Client: The target is Protein GrpE, from a marine sediment metagenome. GrpE proteins are known as nucleotide exchange factors for the Hsp70 chaperone DnaK. The binder is an antibody Fv, with residues numbered sequentially along each chain.

Target sequence: MLRKDEAAGAENADALLKGIRIIYDQMLDILKSHGVEQIKALGETFNPALHEAMMQKAEPDRKENIVLEEFQKGYKINDRVIRPSKVIVNTLTSEQVAQQQEQEEADLQEQTTDEPTNTD

Starting design: VH: QVQLQESGPGLVKPSQTLSLTCTVSGGSYSFSSYAWSWIRQPPGKGLEWIGVIFFGGSTDYSPSLKSRVSISWDTSKNQFSLKLSSVTPADTAVYYCARGDIEGGTIYFDYWGQGTMVTVSS VL: QSALTQPPSVSGTPGQSVTISCAGANNNVGLNNYVSWYQQLPGTAPKLMIYKDSERPSGIPDRFSGSKSGNTASLTISGLQAEDEADYYCASNIEESPVVFGTGTKLTVL

Co-folded model of the target and the binder:
């Protein structure tokens, strides 16, 4: 009796959690079926059609024009922006951008200068 | 380093518009890297955030004040200003301006002005 | 009502440790956002003591520490000194507002 009641209690808790998960998944499906999506921002290239730049910072070790932080989440419905993501964008000086391009070119040249290939 | 200084009338009559200006000095090259806020504190009470302006002119406001508040830049003078319309004695407070930085989408305030007392009374 | 609740007052004696709590009003989800803490000495502007839950700005003594667990952030002051007597506020963001200050705590050093 007590063991059955305890097992029934644990099974009831598991059933409740599974039921909540099913309802949650159904709600997500309904939202997606109506085309509601969160705009991707963090780590993406800044896109003025999707994002609104609130602040600028300079992080020379990261690519120019990348989203560094997301201040406010954005949403779209069926590819129409309801609210843009409000973000902080990496804004480098022309000199910093040129330095990144020189480093990328140097890295590519270093990769292509391998040991001589022996073709018999 | 960065210094912030509030200025404006210390006495405002009910139903008028409260207008304050914050002058930012030192480190002017970094305006686009920070968020700029107004915060108030009624006598003997806690801090209340009013709103924020970003260098590009975008703003965000406390839901409780949104219908009456505007914050604007004067970039030529390194100033940002608060206007609070239709004031009542409940708007009597010390008003602070502050610089905010953002980490993980959260604003925190690293530099504050000394505050200016505004009394709303007939 | 503020969405961030603090005790109205706490007290301690010099050398003691005291802790000030900051709890989210909606306890269905923990404080998912960074918390900052401010000290306000009588008659002065607030001063940033902690940001990012536990980081100290330059010049803040290490006897001030911040932590967060579940829906509660905490400011702990070890080695309590008379000059720590002040009002303390937490701050964060919530869904409804980009910034909310806590209700404030008066620290009394006995």
């Amino acid at each position: 009796m007590l063991r059955k009641d305890e097992a029934a209690g644990a099974e009831n808790a598991d059933a409740l959690l599974k039921g909540i998960r099913i309802i949650y998944d159904q709600m997500l499906d309904i939202l997606k079926s109506h085309g509601v999506e969160q705009i991707k921002a963090l780590g993406e290239t800044f896109n003025p059609a999707l994002h609104e730049a609130m602040m600028q910072k300079a992080e020379p070790d990261r690519k120019e024009n990348i989203v560094l932080e997301e201040f406010q989440k954005g949403y779209k419905i069926n590819d129409r922006v309801i609210r843009p993501s409000k973000v902080i964008v990496n804004t480098l000086t022309s000199e910093q951008v040129a330095q990144q391009q020189e480093q990328e070119e140097a890295d590519l040249q270093e990769q292509t200068t391998d040991e001589p290939t022996n073709t018999d | 380093q960065v210094q912030l200084q509030e200025s404006g009338p210390g006495l405002v009559k009910p139903s008028q518009t409260l207008s304050l200006t914050c002058t930012v000095s030192g480190g002017s090259y970094s305006f686009s890297s920070y968020a700029w806020s107004w915060i108030r504190q009624p006598p003997g009470k806690g801090l209340e955030w009013i709103g924020v302006i970003f260098f590009g002119g975008s703003t965000d406001y406390s839901p409780s004040l949104k219908s009456r508040v505007s914050i604007s830049w004067d970039t030529s003078k390194n100033q940002f200003s608060l206007k609070l319309s239709s004031v009542t004695p409940a708007d009597t407070a010390v008003y602070y301006c502050a610089r905010g930085d953002i980490e993980g989408g959260t604003i925190y305030f690293d530099y504050w002005g000394q505050g200016t007392m505004v009394t709303v009374s007939s | 009502q503020s969405a961030l609740t603090q005790p109205p007052s706490v007290s301690g004696t010099p050398g003691q440790s005291v802790t000030i709590s900051c709890a989210g009003a909606n306890n269905n989800v923990g404080l998912n956002n960074y918390v900052s803490w401010y000290q306000q000495l009588p008659g002065t502007a607030p001063k940033l003591m902690i940001y990012k839950d536990s980081e100290r700005p330059s010049g803040i003594p290490d006897r001030f520490s911040g932590s967060k667990s579940g829906n509660t952030a905490s400011l702990t002051i070890s080695g309590l000194q008379a000059e720590d007597e002040a009002d303390y506020y937490c701050a964060s963001n919530i869904e409804e507002s980009p910034v909310v200050f806590g209700t404030g705590t008066k620290l009394t050093v006995l």

How does the starting design sit?

Consultant: Structures and binding effects alike are calculated here; nothing is measured. In the model, the heavy chain does most of the work, against a target patch that mixes greasy residues (Met54, Met55, Phe71, Ile88) with polar and charged ones (Glu52, Gln56, Lys57, Glu69).

In CDR-H1, heavy-chain Ser32 pairs backbone to backbone with the target's Gln56, and the Ser33 side chain hydrogen-bonds to that residue's backbone. In CDR-H2, heavy-chain Phe54 covers the target's Met54, Met55 and Phe71, while Ser58 touches Met54. In CDR-H3, heavy-chain Ile102 lies against Met55, Phe71 and Ile88, Ile107 reaches Phe71, and the backbones of Gly104 and Gly105 bond to Glu69. Heavy-chain Asp101 forms a salt bridge with Lys57, but Glu103 sits near Glu69, a like charge.

Client: The first step makes three heavy-chain changes: Ser32Arg, Phe54Asn and Asp101Ser. What happens?

Consultant: Together they are predicted to be severely damaging, so the parent stays as it is. The parent's Ser32 touches Gln56, Phe54 covers the two methionines and Phe71, and Asp101 pairs with Lys57. The model gives no trustworthy placement for the variant, so its new contacts can't be read. One plausible reason is that Asn54 is polar where a large greasy side chain was, but the three changes can't be separated.

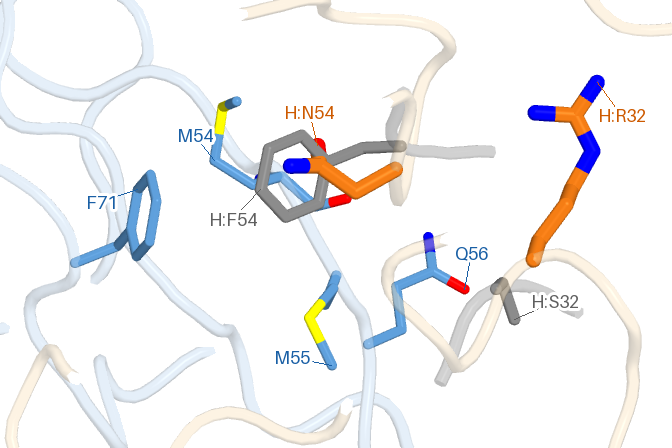
Heavy-chain Phe54Asn and Ser32Arg, with old side chains in gray, new ones in orange, and the target's Met54, Met55, Gln56 and Phe71 in blue. Each close-up shows one of several predicted models, with close polar atoms joined by dashes; the text goes by what most predictions agree on, which may be fewer bonds.

Client: Now heavy-chain Ser58Thr and Glu103Ser, with light-chain Pro98Val?

Consultant: Predicted affinity is about the same, and the parent is kept. Heavy-chain Thr58 still rests against the target's Met54. Ser103 removes the like charge near Glu69 and only grazes that residue. Light-chain Pro98 had just a marginal contact with Phe71, and Val98 has no steady one, though neighbouring light-chain Glu96 and Ser97 pick up Gln72 and Phe71. Small gains and losses probably offset each other.

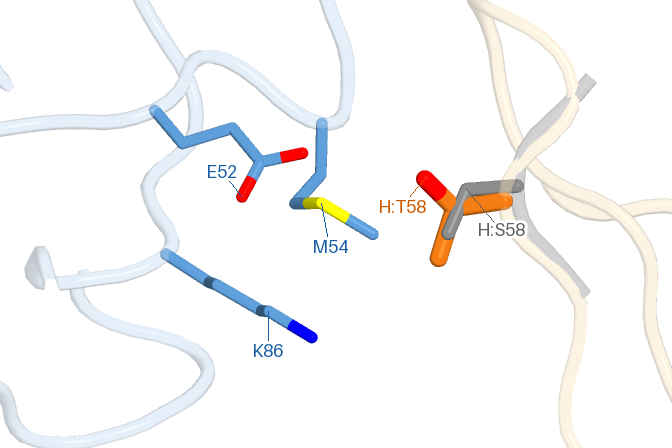
Heavy-chain Ser58Thr beside the target's Glu52, Met54 and Lys86.

Client: What does heavy-chain Ser32Gly do alone?

Consultant: It is predicted to be tolerated, with no real shift in binding, and the parent is unchanged. Ser32 pairs with the target's Gln56 through its backbone and also touches it with its side chain. Gly32 gives up the side-chain contact but keeps the backbone pairing, which is probably the part that matters.

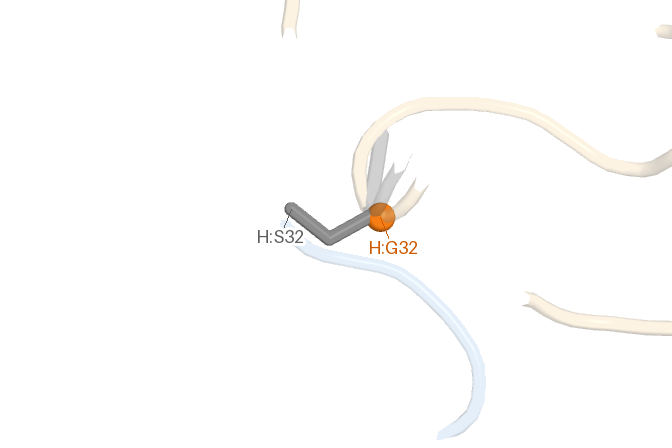
Heavy-chain Ser32Gly, with no target residue close enough to be drawn.

Client: And heavy-chain Tyr29Ser and Ser58Thr, with light-chain Pro98Val?

Consultant: Again, no meaningful difference is predicted, and the parent carries on. Heavy-chain residue 29 has no steady target contact before or after, which fits a quiet result. Thr58 keeps its contact with the target's Met54 and adds a hydrogen bond to Glu52. Light-chain Val98 loses the slight touch on Phe71, while light-chain Glu96 gains Gln72.

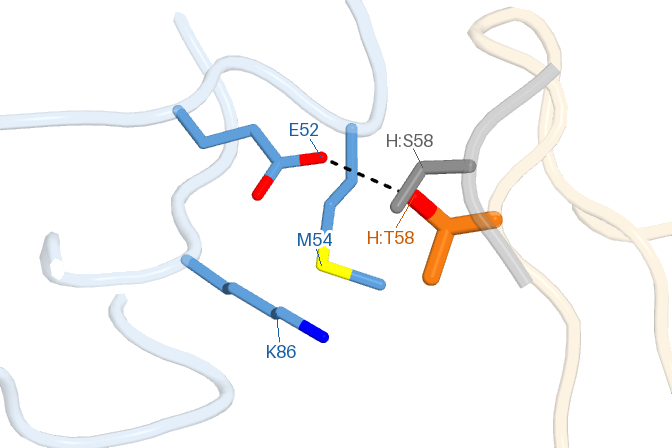
Heavy-chain Ser58Thr near the target's Glu52, Met54 and Lys86.

Client: This step combines heavy-chain Phe54Arg, Phe55Trp and Gly104Thr. How does it fare?

Consultant: The set is predicted to weaken binding greatly, so the parent remains. Phe54 covers the target's Met54, Met55 and Phe71, Phe55 only grazes Met54, and the Gly104 backbone bonds to Glu69. No reliable pose emerges for the variant. Arg54 puts a charge where the parent has a greasy contact, which may contribute, but blame can't be assigned to any one change.

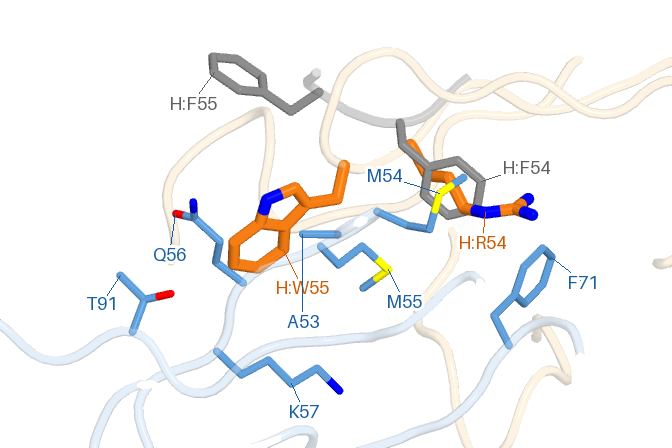
Heavy-chain Phe55Trp and Phe54Arg, with target residues including Met54, Met55, Gln56 and Phe71.

Client: What if heavy-chain Phe54 is cut back to nothing, as Phe54Gly?

Consultant: Predicted affinity is higher, and this design becomes the parent. On paper the loss is large: Phe54 had covered the target's Met54, Met55 and Phe71, and Gly54 only brushes Met54. Heavy-chain Ser33 also drops its bond to the Gln56 backbone. In return, heavy-chain Val52 reaches Phe71, and Phe55 settles against Ala53 and pairs backbone to backbone with Met54. The likely reason is that removing the bulky ring lets its neighbours come closer.

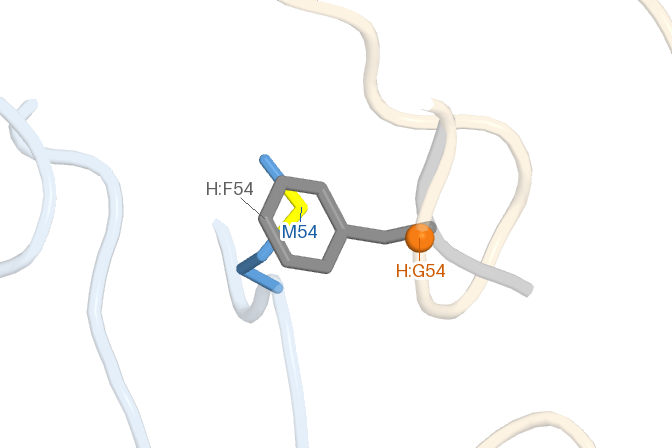
Heavy-chain Phe54Gly at the target's Met54.

Client: Then how about a single methyl group there, heavy-chain Gly54Ala?

Consultant: It is predicted to weaken binding, and the glycine parent stands. Ala54 does gain contact with the target's Met54, yet heavy-chain Ser32 loses everything it had with Gln56, including the backbone pairing. Even a small side chain at 54 seems to cost more than it earns, perhaps by shifting the loops around it.

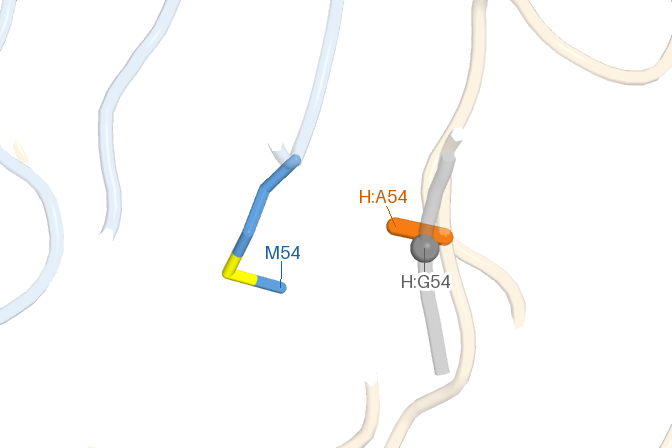
Heavy-chain Gly54Ala against the target's Met54.

Client: Three heavy-chain changes come next: Ser32Gly, Ser33Asn and Phe55Leu. What is the verdict?

Consultant: The trio is predicted to be advantageous and becomes the parent. Gly32 keeps the backbone pairing with the target's Gln56 while losing the serine side chain's contacts. Asn33 hydrogen-bonds to Gln56, where Ser33 had only marginal contact. Leu55 holds what Phe55 had, namely Ala53, Met54, Gln56 and the backbone pairing with Met54, and adds Met55. A salt bridge from light-chain Glu95 to Lys73 disappears. The longer, polar Asn33 is a plausible contributor, but the gain belongs to the set.

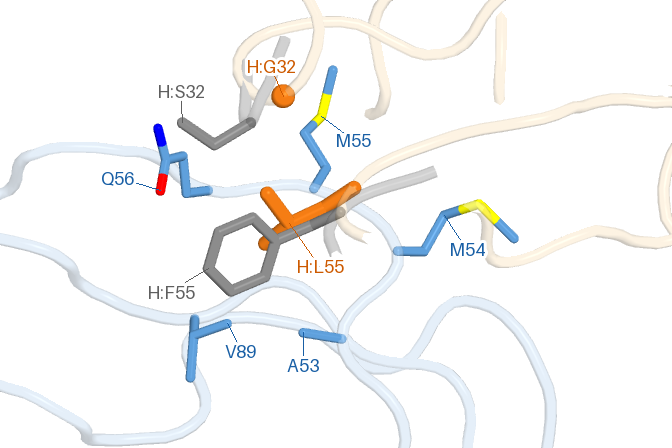
Heavy-chain Phe55Leu and Ser32Gly, with the target's Ala53, Met54, Met55, Gln56 and Val89.

Client: Heavy-chain Tyr34Phe and Ile102Tyr, plus light-chain Asn26Gln?

Consultant: Predicted affinity is lower, so the parent holds. Heavy-chain Tyr34 rests on the target's Met55, whereas Phe34 only skims it. Tyr102 keeps Phe71, Ile88 and the backbone bond to Lys57, and gains Glu69 and a bond to the Glu70 backbone, but gives up Met55. Heavy-chain Asp60 trades its hydrogen bond with Gln72 for contact with Phe71. Light-chain residue 26 has no steady contact either way. The weaker hold on greasy Met55 may outweigh the new polar contacts, though the changes aren't separated.

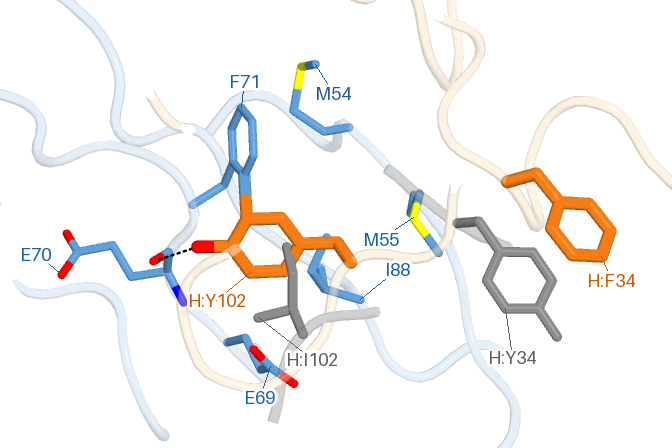
Heavy-chain Ile102Tyr and Tyr34Phe, with target residues including Met54, Met55, Glu70, Phe71 and Ile88.

Client: What about heavy-chain Ala35Val, Leu55Val and Glu103Val together?

Consultant: They are predicted to strengthen binding, and the result is the new parent. Val35 rests against the target's Met54 and Met55, where Ala35 made only slight contact with Met55. Val55 keeps every contact Leu55 had. Val103 loses the salt bridge that Glu103 made with Lys57, but also the like charge near Glu69. Heavy-chain Asp101 loses its own salt bridge with Lys57, Asn33 now bonds to the Gln56 backbone, and Ser58 bonds to the Ala53 backbone. Extra greasy contact at 35 probably helps, though no variant isolates it.

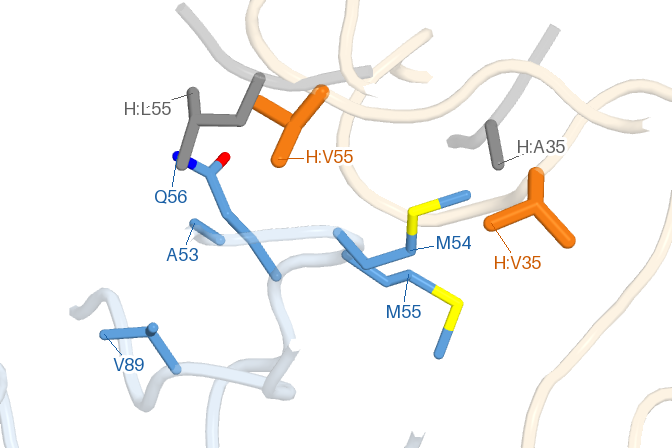
Heavy-chain Leu55Val and Ala35Val, with the target's Ala53, Met54, Met55, Gln56 and Val89.

Client: And heavy-chain Ile102Glu, by itself?

Consultant: This one is predicted to be severely damaging, and the parent stays. Ile102 sits against the target's Met55, Phe71 and Ile88, with a backbone bond to Lys57. The model finds no dependable pose with Glu102. A negative charge in place of a greasy side chain suits that pocket of greasy residues poorly, which is the likely cause.

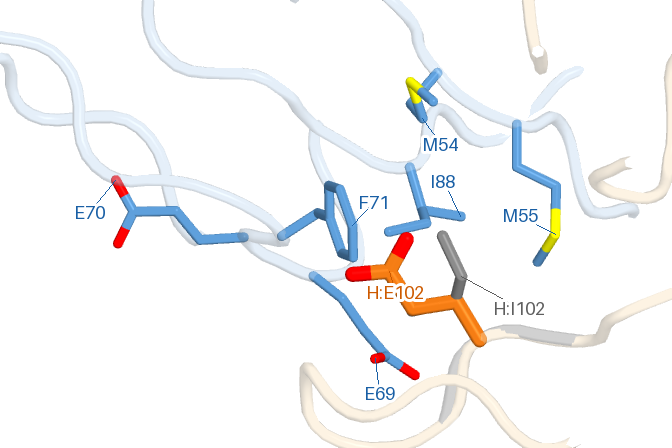
Heavy-chain Ile102Glu among target residues including Met55, Glu69, Glu70, Phe71 and Ile88.

Client: Consider heavy-chain Ile53Asn and Gly54Arg with light-chain Pro98Ala.

Consultant: A large drop in affinity is predicted, and the parent is retained. Heavy-chain Ile53 and Gly54 each only graze the target's Met54, while light-chain Pro98 now rests on Phe71. The variant has no pose worth reading. Arg54 places a long, charged side chain where even alanine is predicted to cost affinity, so it is a reasonable suspect, but not a proven one.

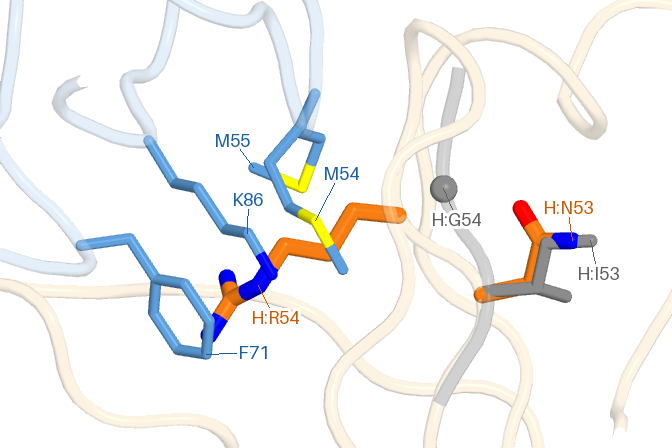
Heavy-chain Gly54Arg and Ile53Asn, with the target's Met54, Met55, Phe71 and Lys86.

Client: Heavy-chain Ser58Thr returns, now alone on this parent. Does it matter?

Consultant: Hardly: it is predicted to be neutral, and the parent keeps its serine. Ser58 bonds to the target's Glu52 and to the Ala53 backbone. Thr58 keeps the Ala53 bond, loses Glu52, and gains contact with Met54 and Lys86. The exchange looks roughly even, as both side chains are small and carry a hydroxyl.

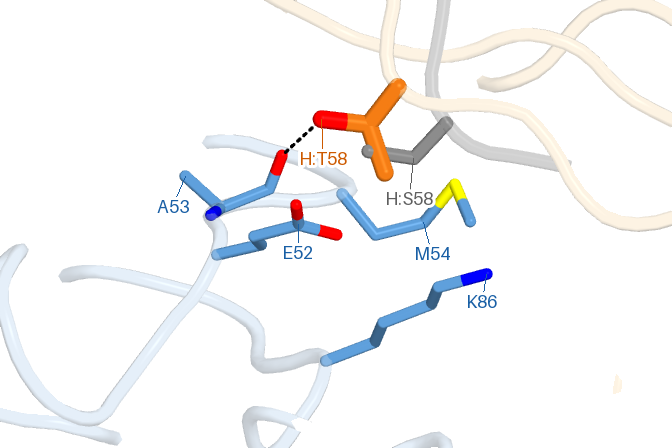
Heavy-chain Ser58Thr with the target's Glu52, Ala53, Met54 and Lys86.

Client: Heavy-chain Gly32Leu, Asn33Arg and Gly104Arg?

Consultant: Binding is predicted to weaken, and the parent is not replaced. Leu32 keeps the backbone pairing with the target's Gln56 and adds side-chain contact. Arg104 keeps the backbone bond to Glu69. Arg33, however, loses Asn33's bond to the Gln56 backbone and lies against Lys57 instead. Two positive charges side by side are a plausible reason, though the three changes came together.

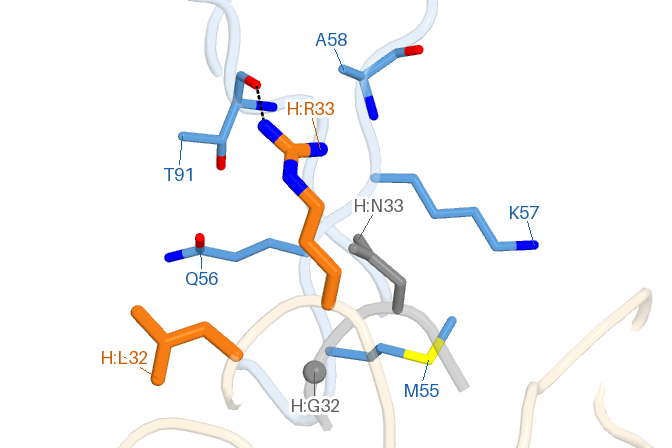
Heavy-chain Asn33Arg and Gly32Leu, with target residues including Met55, Gln56 and Lys57.

Client: Which design is best overall, and what does it carry?

Consultant: The best is the parent set by the step with Ala35Val, Leu55Val and Glu103Val. Against the starting design it has heavy-chain Ser32Gly, Ser33Asn, Ala35Val, Phe54Gly, Phe55Val and Glu103Val, with the light chain unchanged. Its predicted affinity is much higher than the start's, and confidence in its modelled interface is moderate.

Best design: VH: QVQLQESGPGLVKPSQTLSLTCTVSGGSYSFGNYVWSWIRQPPGKGLEWIGVIGVGGSTDYSPSLKSRVSISWDTSKNQFSLKLSSVTPADTAVYYCARGDIVGGTIYFDYWGQGTMVTVSS VL: QSALTQPPSVSGTPGQSVTISCAGANNNVGLNNYVSWYQQLPGTAPKLMIYKDSERPSGIPDRFSGSKSGNTASLTISGLQAEDEADYYCASNIEESPVVFGTGTKLTVL

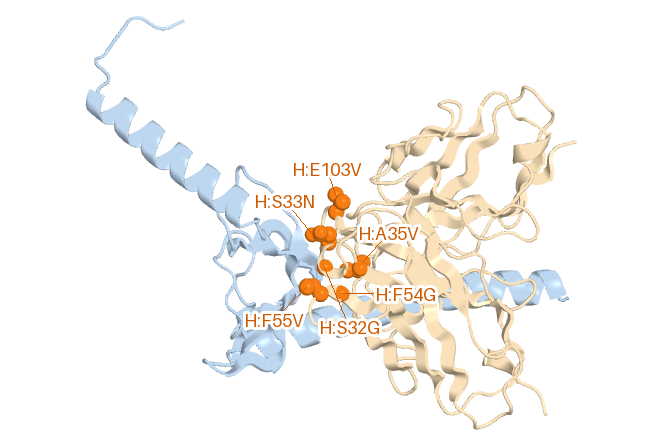
The whole final complex, with the target in pale blue, the binder in pale orange, and the side chains that differ from the start as orange spheres.

Client: So what does this target want from a binder?

Consultant: The predictions favor a heavy chain that meets the target's Met54, Met55, Phe71 and Ile88 with compact, greasy side chains. Heavy-chain Ile102 is central: glutamate there is predicted to be ruinous, and tyrosine appears only in a weaker set. At 55, leucine and then valine come in with improved sets, and so does valine at 35.

Heavy-chain 54 is best left as glycine. Phenylalanine and alanine are both predicted to be worse, and asparagine and arginine occur only in sets that fail.

Around Gln56, position 32 mainly supplies its backbone, so glycine suffices. Position 33 suits a neutral polar side chain such as asparagine; arginine, close to Lys57, belongs to a weaker set. Position 58 accepts serine or threonine equally.

The backbones of heavy-chain Gly104 and Gly105 hold Glu69, so that stretch is worth preserving, although substitutions at 104 are tried only in company. Salt bridges to Lys57 look dispensable, since the best design has none. Above all, avoid putting charge into the greasy patch, or bulk at heavy-chain 54.